The target was a DUF1433 domain-containing protein from Bacillaceae: MNQQTYDDETIQKAMETAESYLKNNYKDIQSVEFDDKDFTSPMGGFLVTGKINGTAKFSVSMDNNFRVGSLGRGHGFPEEKDECKDKTCDY

The starting antibody Fv, numbered sequentially along each chain, was: VH: EVQLVQSGAEVKKPGASVKVSCKASGYTFTDYDMHWVRQAPGQGLEWIGYIIPRFGLSTYRRKFQGRVTMTADTSTSTVYMELSSLRSEDTAVYYCARVLPPSGFGFYFGYWGQGTLVTVSS VL: DVQVTQSPSSLSASVGDRVTITCRSSQSLLYSNGKNYLSWYLHKPGKAPQLLIYEASTRASGVPDRFSGSGSGTDFTLTISSLQPEDFATYYCQQYVDIKLTFGQGTKVEIK

Predicted starting complex, target first:
Amino acid sequence: MNQQTYDDETIQKAMETAESYLKNNYKDIQSVEFDDKDFTSPMGGFLVTGKINGTAKFSVSMDNNFRVGSLGRGHGFPEEKDECKDKTCDY
Amino acid sequence: EVQLVQSGAEVKKPGASVKVSCKASGYTFTDYDMHWVRQAPGQGLEWIGYIIPRFGLSTYRRKFQGRVTMTADTSTSTVYMELSSLRSEDTAVYYCARVLPPSGFGFYFGYWGQGTLVTVSS
Amino acid sequence: DVQVTQSPSSLSASVGDRVTITCRSSQSLLYSNGKNYLSWYLHKPGKAPQLLIYEASTRASGVPDRFSGSGSGTDFTLTISSLQPEDFATYYCQQYVDIKLTFGQGTKVEIK
Repeated sequence: MNQQTYDDETIQKAMETAESYLKNNYKDIQSVEFDDKDFTSPMGGFLVTGKINGTAKFSVSMDNNFRVGSLGRGHGFPEEKDECKDKTCDY
Repeated sequence: EVQLVQSGAEVKKPGASVKVSCKASGYTFTDYDMHWVRQAPGQGLEWIGYIIPRFGLSTYRRKFQGRVTMTADTSTSTVYMELSSLRSEDTAVYYCARVLPPSGFGFYFGYWGQGTLVTVSS
Repeated sequence: DVQVTQSPSSLSASVGDRVTITCRSSQSLLYSNGKNYLSWYLHKPGKAPQLLIYEASTRASGVPDRFSGSGSGTDFTLTISSLQPEDFATYYCQQYVDIKLTFGQGTKVEIK
């Protein structure tokens, strides 16, 4: 797999996609803080990490088309919205 | 050479908890998600959820949210799945399963543990 | 839920027969990258499931070429071109277009 070079606008879109994914699928997302690090993946795509509501950790991976492929939720993560509990809601 | 070796069979009473282990070898433990899938007697395969060992972060199917906890010990390359408040319908063979592609690139399972029978009976 | 439904629930066949199993999804499994996020497994009692096909049509390593997968979107087929004695088992399709995975109900292939 070739490592890709991404411009700042593309990385910003990955961060916005991760935030949109979280806000559209979970209750009570009041803040999303991103870690201060490189979110690009050597395999291509993006691995966005951070905290929500100042406390709960997250990781969101996505491909070059900004499709979320993996979600990690830390302790204290809010519940999913009822309509999203068995199927990922649009983001 | 990839191997997933699970802990032995368990017999539990309703209301108890069970913790099943899955020791991985033959690959870089933190590069691949680990899933848990179960099969109750006479039923098909049912996905429970997964853990991302690099971060210790997880996602669970809704019906198990609140009763399941997955953890990873990177020093022993071992994943654990704990299921609490057991009911008779939790009687099943529980499998750990590793995805073929690296984390985030697909959820198809090329490597499986041997299975752990958990029996819940009064 | 993204539901995947298999047909038939069971079938009887003889060694040498061509066997076809279908899997229908409640929504498209085709993503914008051109890939269909569907896999097929073989499962025998007392053994772990075995991956046969992923991405609808890609045969997993070590899987005999008598197994093939086809289809796109919502309709998928697993074909066994000439059934062998070791192929009597239950077969499952599984979608991974959504990160909350689902398996089909299974198709049991029995000896006639």

All structures and outcomes described here came from computation rather than experiment.

The first variant carried light Y37I, replacing a CDR-L1 tyrosine that lay against target Arg67. The predicted verdict was beneficial, and the variant became the parent sequence. The isoleucine made no steady contact, but light Asp98 gained a salt bridge to target Arg67 as several light-chain hydrogen bonds rearranged. Removing the ring may have freed the arginine to find a charged partner.

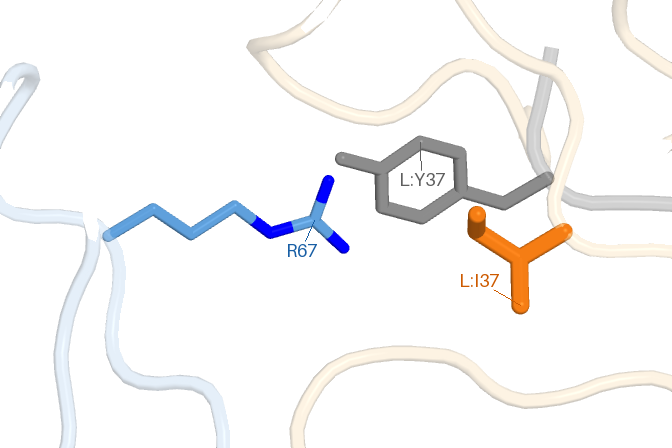
Light Y37I beside target Arg67, with the old side chain in gray, the new one in orange and the target in blue. Here and below, any dashes link polar atoms that lie close in one sampled model; the text counts only contacts that most of the models share.

Heavy L57K and G104H were combined with light S32Q. In CDR-H2, heavy Leu57 had packed against target Lys57, Phe58, Ser59, Gly72 and Arg73. Heavy Gly104 had grazed target Ser61, Gly69 and Ser70, and light Ser32 had hydrogen-bonded to target Asp63. For this binder, the combination was predicted to hinder binding severely, and it was dropped. No reliable complex emerged. A lysine placed between two basic target residues was a plausible cause, though not an isolated one.

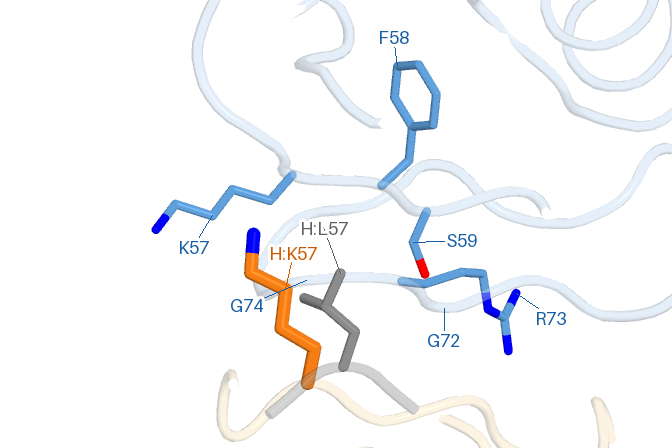
Heavy L57K, laid onto the parent's pose, with target Lys57, Phe58, Ser59 and Arg73.

Heavy G104Y alone put an aromatic ring on the CDR-H3 glycine near target Ser61, Gly69 and Ser70. The variant showed essentially unchanged predicted binding and was not kept. The tyrosine rested on target Ser61, but packing was lost between heavy Pro102 and target Met43 and between light Lys100 and target Lys87, perhaps cancelling the gain.

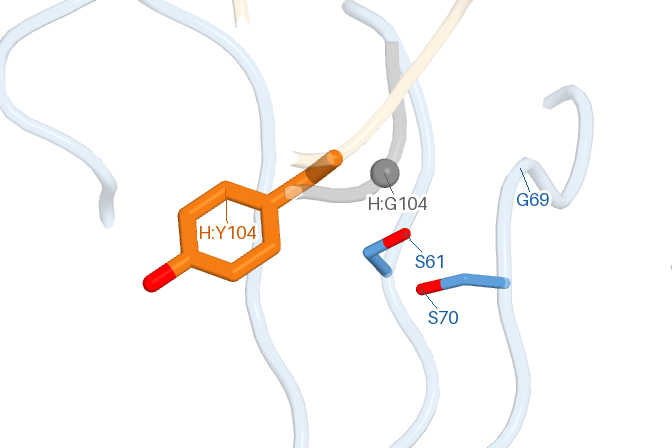
Heavy G104Y with target Ser61, Gly69 and Ser70.

Another variant joined heavy R54V and F107I with light D98W. Heavy Arg54 had no steady contact, heavy Phe107 brushed target Gly69 and Ser70, and light Asp98 paired with target Arg67 and contacted target Thr88. The modelled outcome for engagement of the target was a large loss, so the parent sequence stood. The binder could not be placed with confidence. A bulky tryptophan may have crowded the CDR-L3 contact, although either heavy-chain replacement could have contributed.

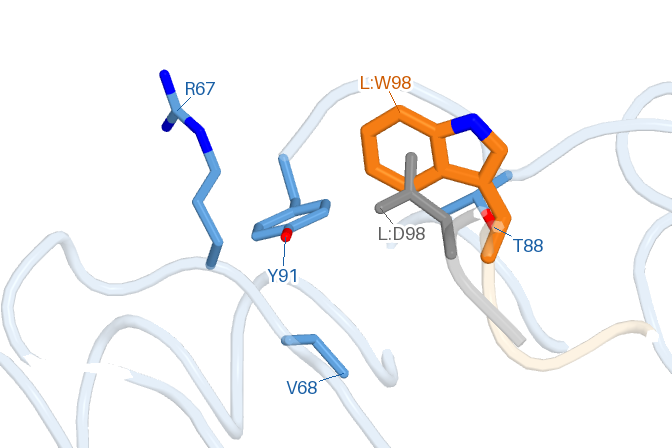
Light D98W with target Arg67, Val68, Thr88 and Tyr91.

Heavy R54K exchanged one basic residue for another at a CDR-H2 position without a stable partner. Introducing it left the predicted affinity about the same, and it was not retained. The lysine likewise made no steady contact, consistent with a peripheral position. Small gains elsewhere, including a salt bridge from heavy Arg62 to target Asp82, brought no evident benefit.

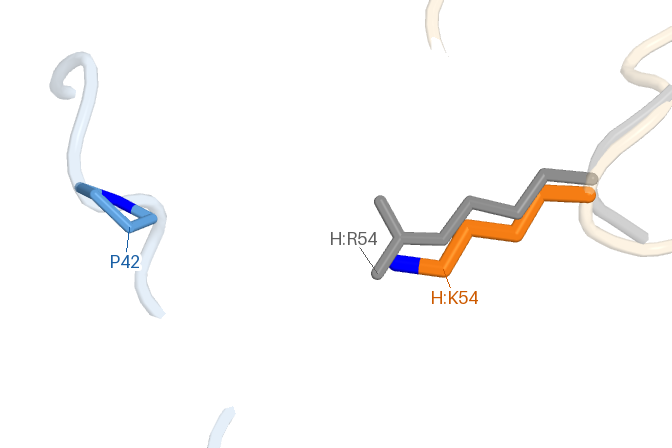
Heavy R54K with target Pro42.

Heavy L57Q, G104V and F107W altered the leucine lying across the target strands at Lys57–Ser59 and Gly72–Arg73, along with two CDR-H3 residues that skimmed target Gly69 and Ser70. The computed verdict was strongly detrimental, and the variant was discarded. With no dependable pose to inspect, lost hydrophobic packing and crowding by the larger CDR-H3 side chains both remained possible explanations.

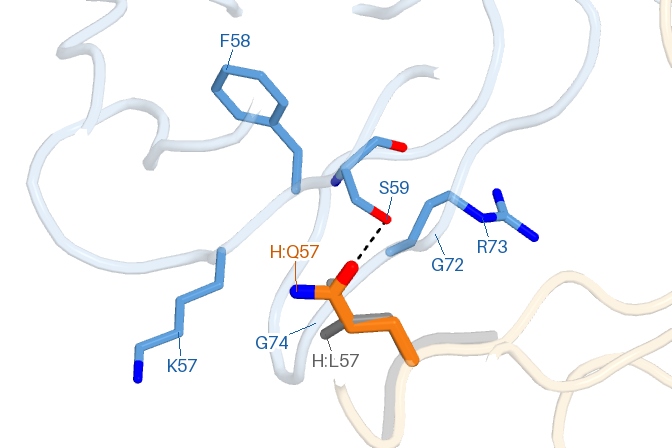
Heavy L57Q with target Lys57, Phe58, Ser59, Gly72 and Arg73.

Light Y31R replaced a CDR-L1 tyrosine that rested on target Arg67. For this binder, the replacement was predicted to be binding-neutral, leaving the parent sequence in place. The arginine formed a salt bridge with target Asp63, but heavy Pro102 lost its packing on target Met43 and other contacts shifted. The new charge pair seemed to be part of an even trade.

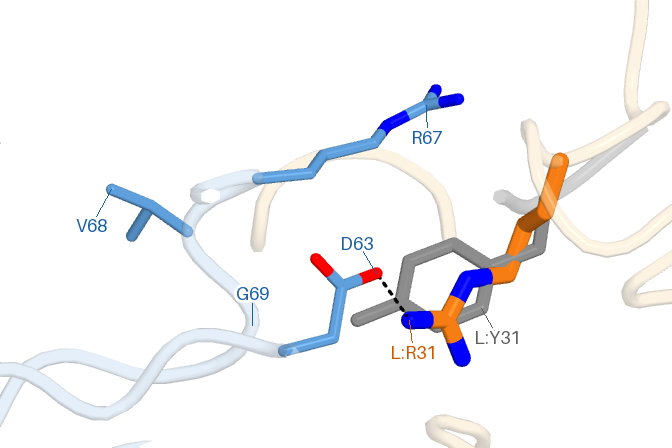
Light Y31R with target Asp63, Arg67, Val68 and Gly69.

Heavy G104Y and F107N were then combined with light Y31R, changing both loose CDR-H3 contacts near target Gly69 and Ser70 and the ring on target Arg67. This variant showed better predicted binding and became the parent sequence. Heavy Tyr104 took over target Met43 from heavy Pro102, heavy Asn107 grazed target Gly69, and heavy Tyr50 gained packing on target Leu71. Light Arg31 lay against target Arg67 despite their like charges. Since the other two replacements had each been neutral, the gain probably came from the smaller, polar asparagine or from cooperation within the set.

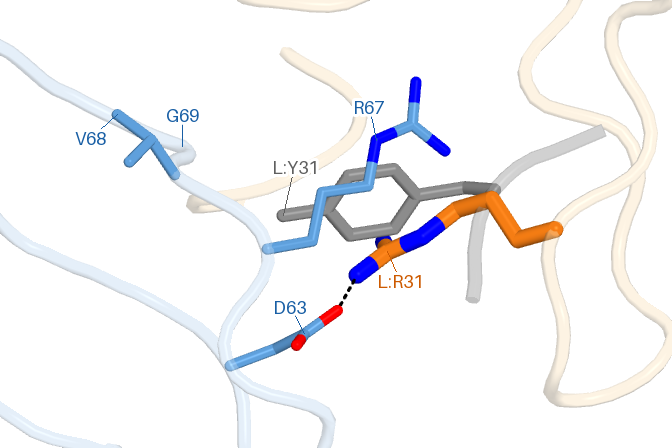
Light Y31R in the combined variant, with target Asp63, Arg67, Val68 and Gly69.

Heavy I52V shortened a CDR-H2 side chain in marginal contact with target Ser59, Ser70, Leu71 and Gly72. The predicted outcome for engagement was no real change, and the isoleucine stayed. Valine still brushed target Ser59 and Gly72, suggesting that the extra methyl group had contributed little.

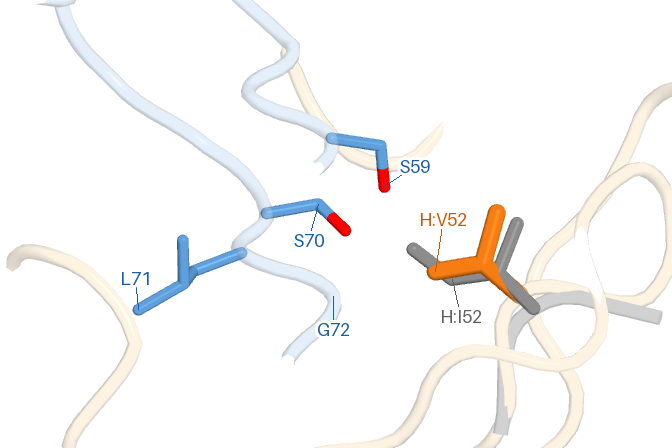
Heavy I52V with target Ser59, Ser70, Leu71 and Gly72.

Heavy S58T was tested with light N33D and D98N. Heavy Ser58 had shared a backbone hydrogen bond with target Arg73, light Asn33 had grazed target Asn65, and light Asp98 had engaged target Arg67 and Thr88. Introducing the three left the expected affinity about the same, and the set was not kept. The threonine preserved the backbone bond and added another to target Arg73, while light Asp33 only skimmed target Arg67. Light Asn98 still packed on target Thr88 but lost the salt bridge and hydrogen bond. These effects may have been small or mutually offsetting.

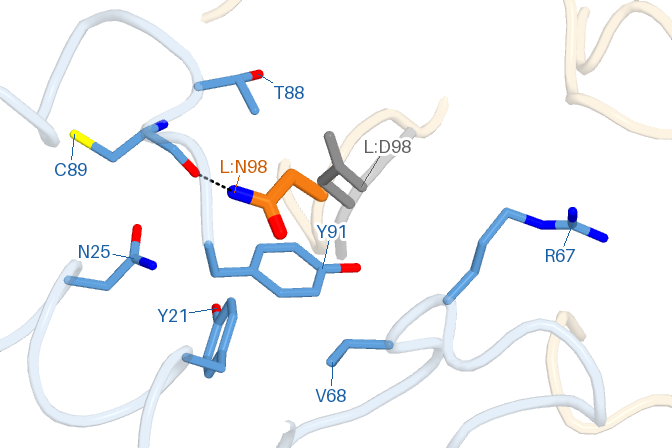
Light D98N with target Tyr21, Arg67, Val68 and Thr88.

The next variant carried heavy R54K with light N33D and I37S. Heavy Arg54 and light Asn33 had only glancing contacts, with target Pro42 and Asn65 respectively, and light Ile37 had no steady one. The predicted verdict was beneficial, making this the parent sequence. The new side chains did not explain the gain: heavy Lys54 grazed target Leu47, light Asp33 sat near the like-charged target Asp63, and light Ser37 found no partner. Elsewhere, heavy Asp31 and Pro102 replaced heavy Tyr104 on target Met43 and heavy Arg62 paired with target Glu80, although heavy Phe55 and Phe105 each lost some packing. The benefit may thus have been indirect, and could not be assigned to one replacement.

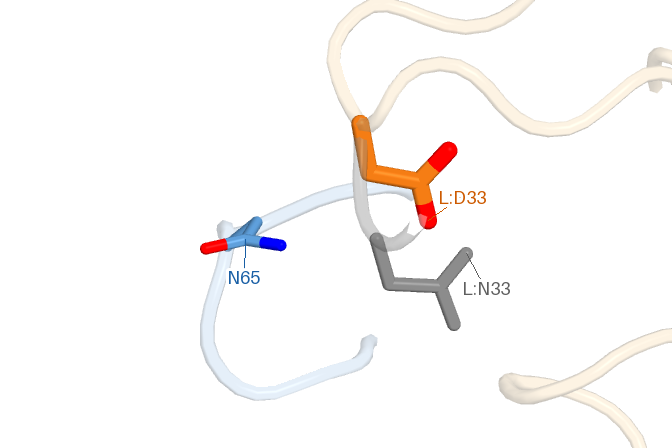
Light N33D with target Asn65.

Light D98G removed a side chain from a residue that now hydrogen-bonded to target Tyr21 and lay against target Thr88. For this binder, the change was modelled as binding-neutral, and the aspartate was retained. Glycine only brushed target Gly69 and Thr88, and light Gln27 lost a hydrogen bond to the latter. The acidic side chain appeared dispensable in this background.

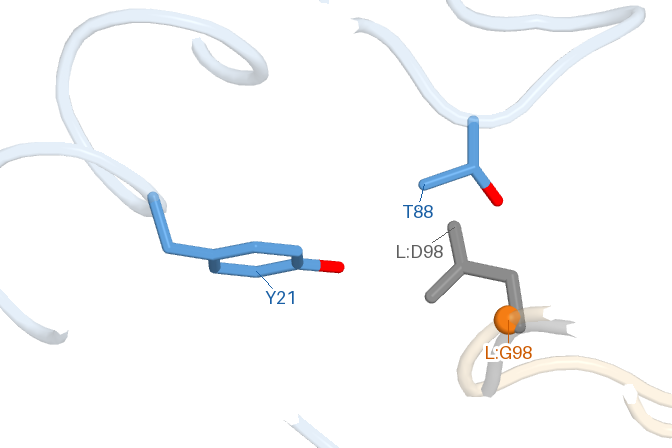
Light D98G with target Tyr21 and Thr88.

Heavy Y104G was combined with light D98G and I99L. Heavy Tyr104 by now packed on target Gly44, Gly45 and Ser61–Asp63 and hydrogen-bonded to target Ser41, Gly44 and Arg67. Light Asp98 contacted target Tyr21 and Thr88, and light Ile99 covered target Ser70 and Leu71. The variant showed about the same predicted binding and was not adopted. Both glycines made only faint contacts, but the leucine spread across target Val68–Leu71, and heavy Ser103 gained hydrogen bonds to target Ser61 and Ser70. These additions may have compensated for the missing ring.

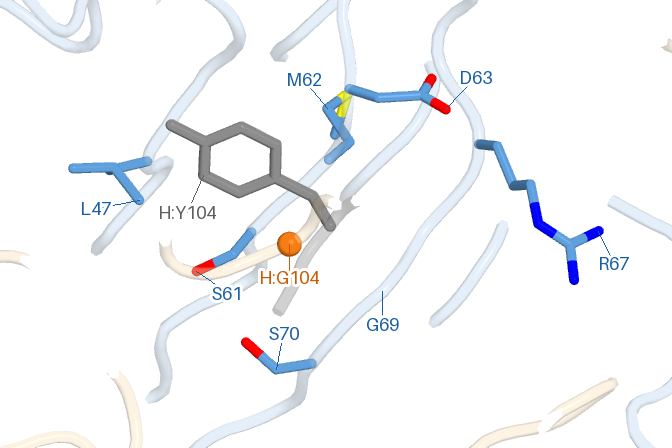
Heavy Y104G with target Ser61, Met62, Asp63 and Arg67.

Heavy F55Y and L57F were joined with light I99N. Heavy Phe55 had rested on target Thr49 and Ser59, heavy Leu57 on the strands around target Phe58 and Gly72, and light Ile99 on target Ser70 and Leu71. The computed outcome for engagement was a large loss, and the parent sequence was kept. No trustworthy complex was obtained. Enlarging two nonpolar contacts while making a third polar may have spoiled the fit to the strands.

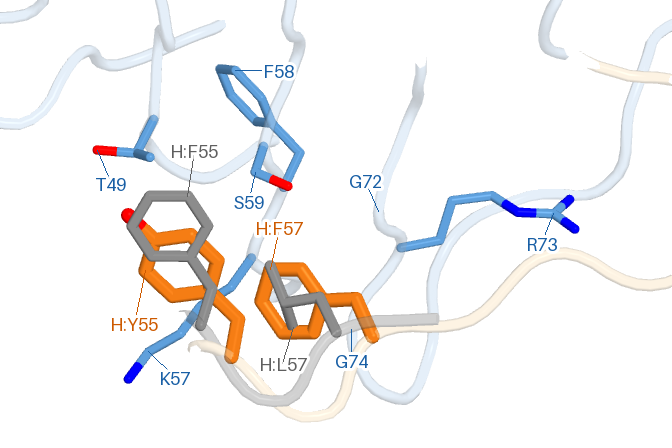
Heavy L57F and F55Y with target Thr49, Lys57, Phe58, Ser59 and Arg73.

Heavy I52Y and L57Q were tested with light Q27N. Heavy Ile52 had skimmed target Ser59 and Ser70–Gly72, heavy Leu57 had spanned target Lys57–Ser59 and Gly72–Arg73, and light Gln27 had hydrogen-bonded to target Thr88. Introducing them greatly decreased the predicted affinity, and the variant was rejected. The tyrosine packed on target Gly72, while the glutamine left the first strand and lay on target Arg73 and Gly74. The shorter light Asn27 merely grazed target Lys87, and heavy Arg62 switched from target Glu80 to Asp86. Loss of the leucine's packing across both strands was a likely contributor.

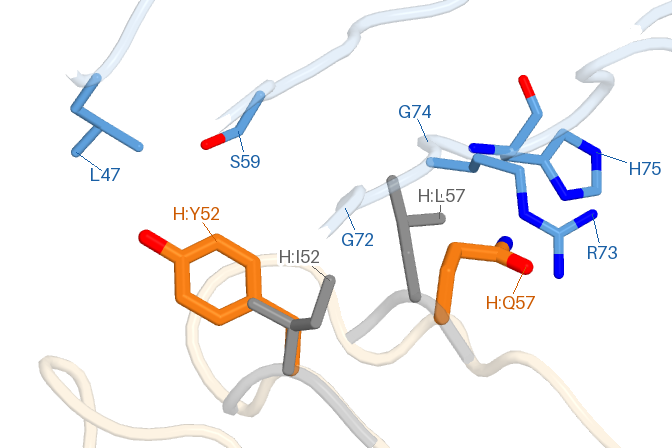
Heavy L57Q and I52Y, with the old binder laid onto the new pose, beside target Ser59, Gly72, Arg73 and Gly74.

The best design carried heavy R54K, G104Y and F107N with light Y31R, N33D and Y37S, the last reached by way of isoleucine. It had a confidently modelled interface and was predicted to bind far better than the starting antibody.

Its sequence was: VH: EVQLVQSGAEVKKPGASVKVSCKASGYTFTDYDMHWVRQAPGQGLEWIGYIIPKFGLSTYRRKFQGRVTMTADTSTSTVYMELSSLRSEDTAVYYCARVLPPSYFGNYFGYWGQGTLVTVSS VL: DVQVTQSPSSLSASVGDRVTITCRSSQSLLRSDGKNSLSWYLHKPGKAPQLLIYEASTRASGVPDRFSGSGSGTDFTLTISSLQPEDFATYYCQQYVDIKLTFGQGTKVEIK

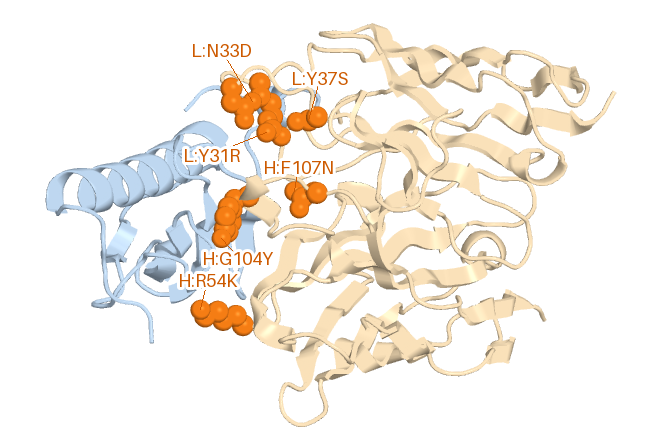
The final complex, with the target in pale blue, the binder in pale orange and side chains that differ from the start as orange spheres.

Overall, the predictions favored a binder that laid hydrophobic side chains across the target's strands: heavy Phe55 on target Thr49 and Ser59, heavy Leu57 across target Lys57–Ser59 and Gly72–Arg73, and an aliphatic residue at light position 99 over target Ser70 and Leu71. Heavy Tyr50, Ser58 and Thr59 added hydrogen bonds to the backbone of target Leu71 and Arg73, while the basic heavy Arg62 and light Lys100 met target Glu80.

In CDR-H3, the favored arrangement placed heavy Pro102 on target Met43, a polar Asn107 at the backbone of target Gly69, and Tyr104 between target Gly44 and Ser61, though the tyrosine could be given up alongside other replacements. The predictions also preferred something smaller than tyrosine at light position 37, and tolerated valine at heavy position 52 and glycine at light position 98.

The main change to avoid was replacing heavy Leu57, since every variant with a charged, polar or aromatic residue there was predicted to bind far worse. Tryptophan at light position 98 or heavy position 107 also appeared only in strongly disfavored variants. None of these replacements was tested alone, so each caution remained an inference.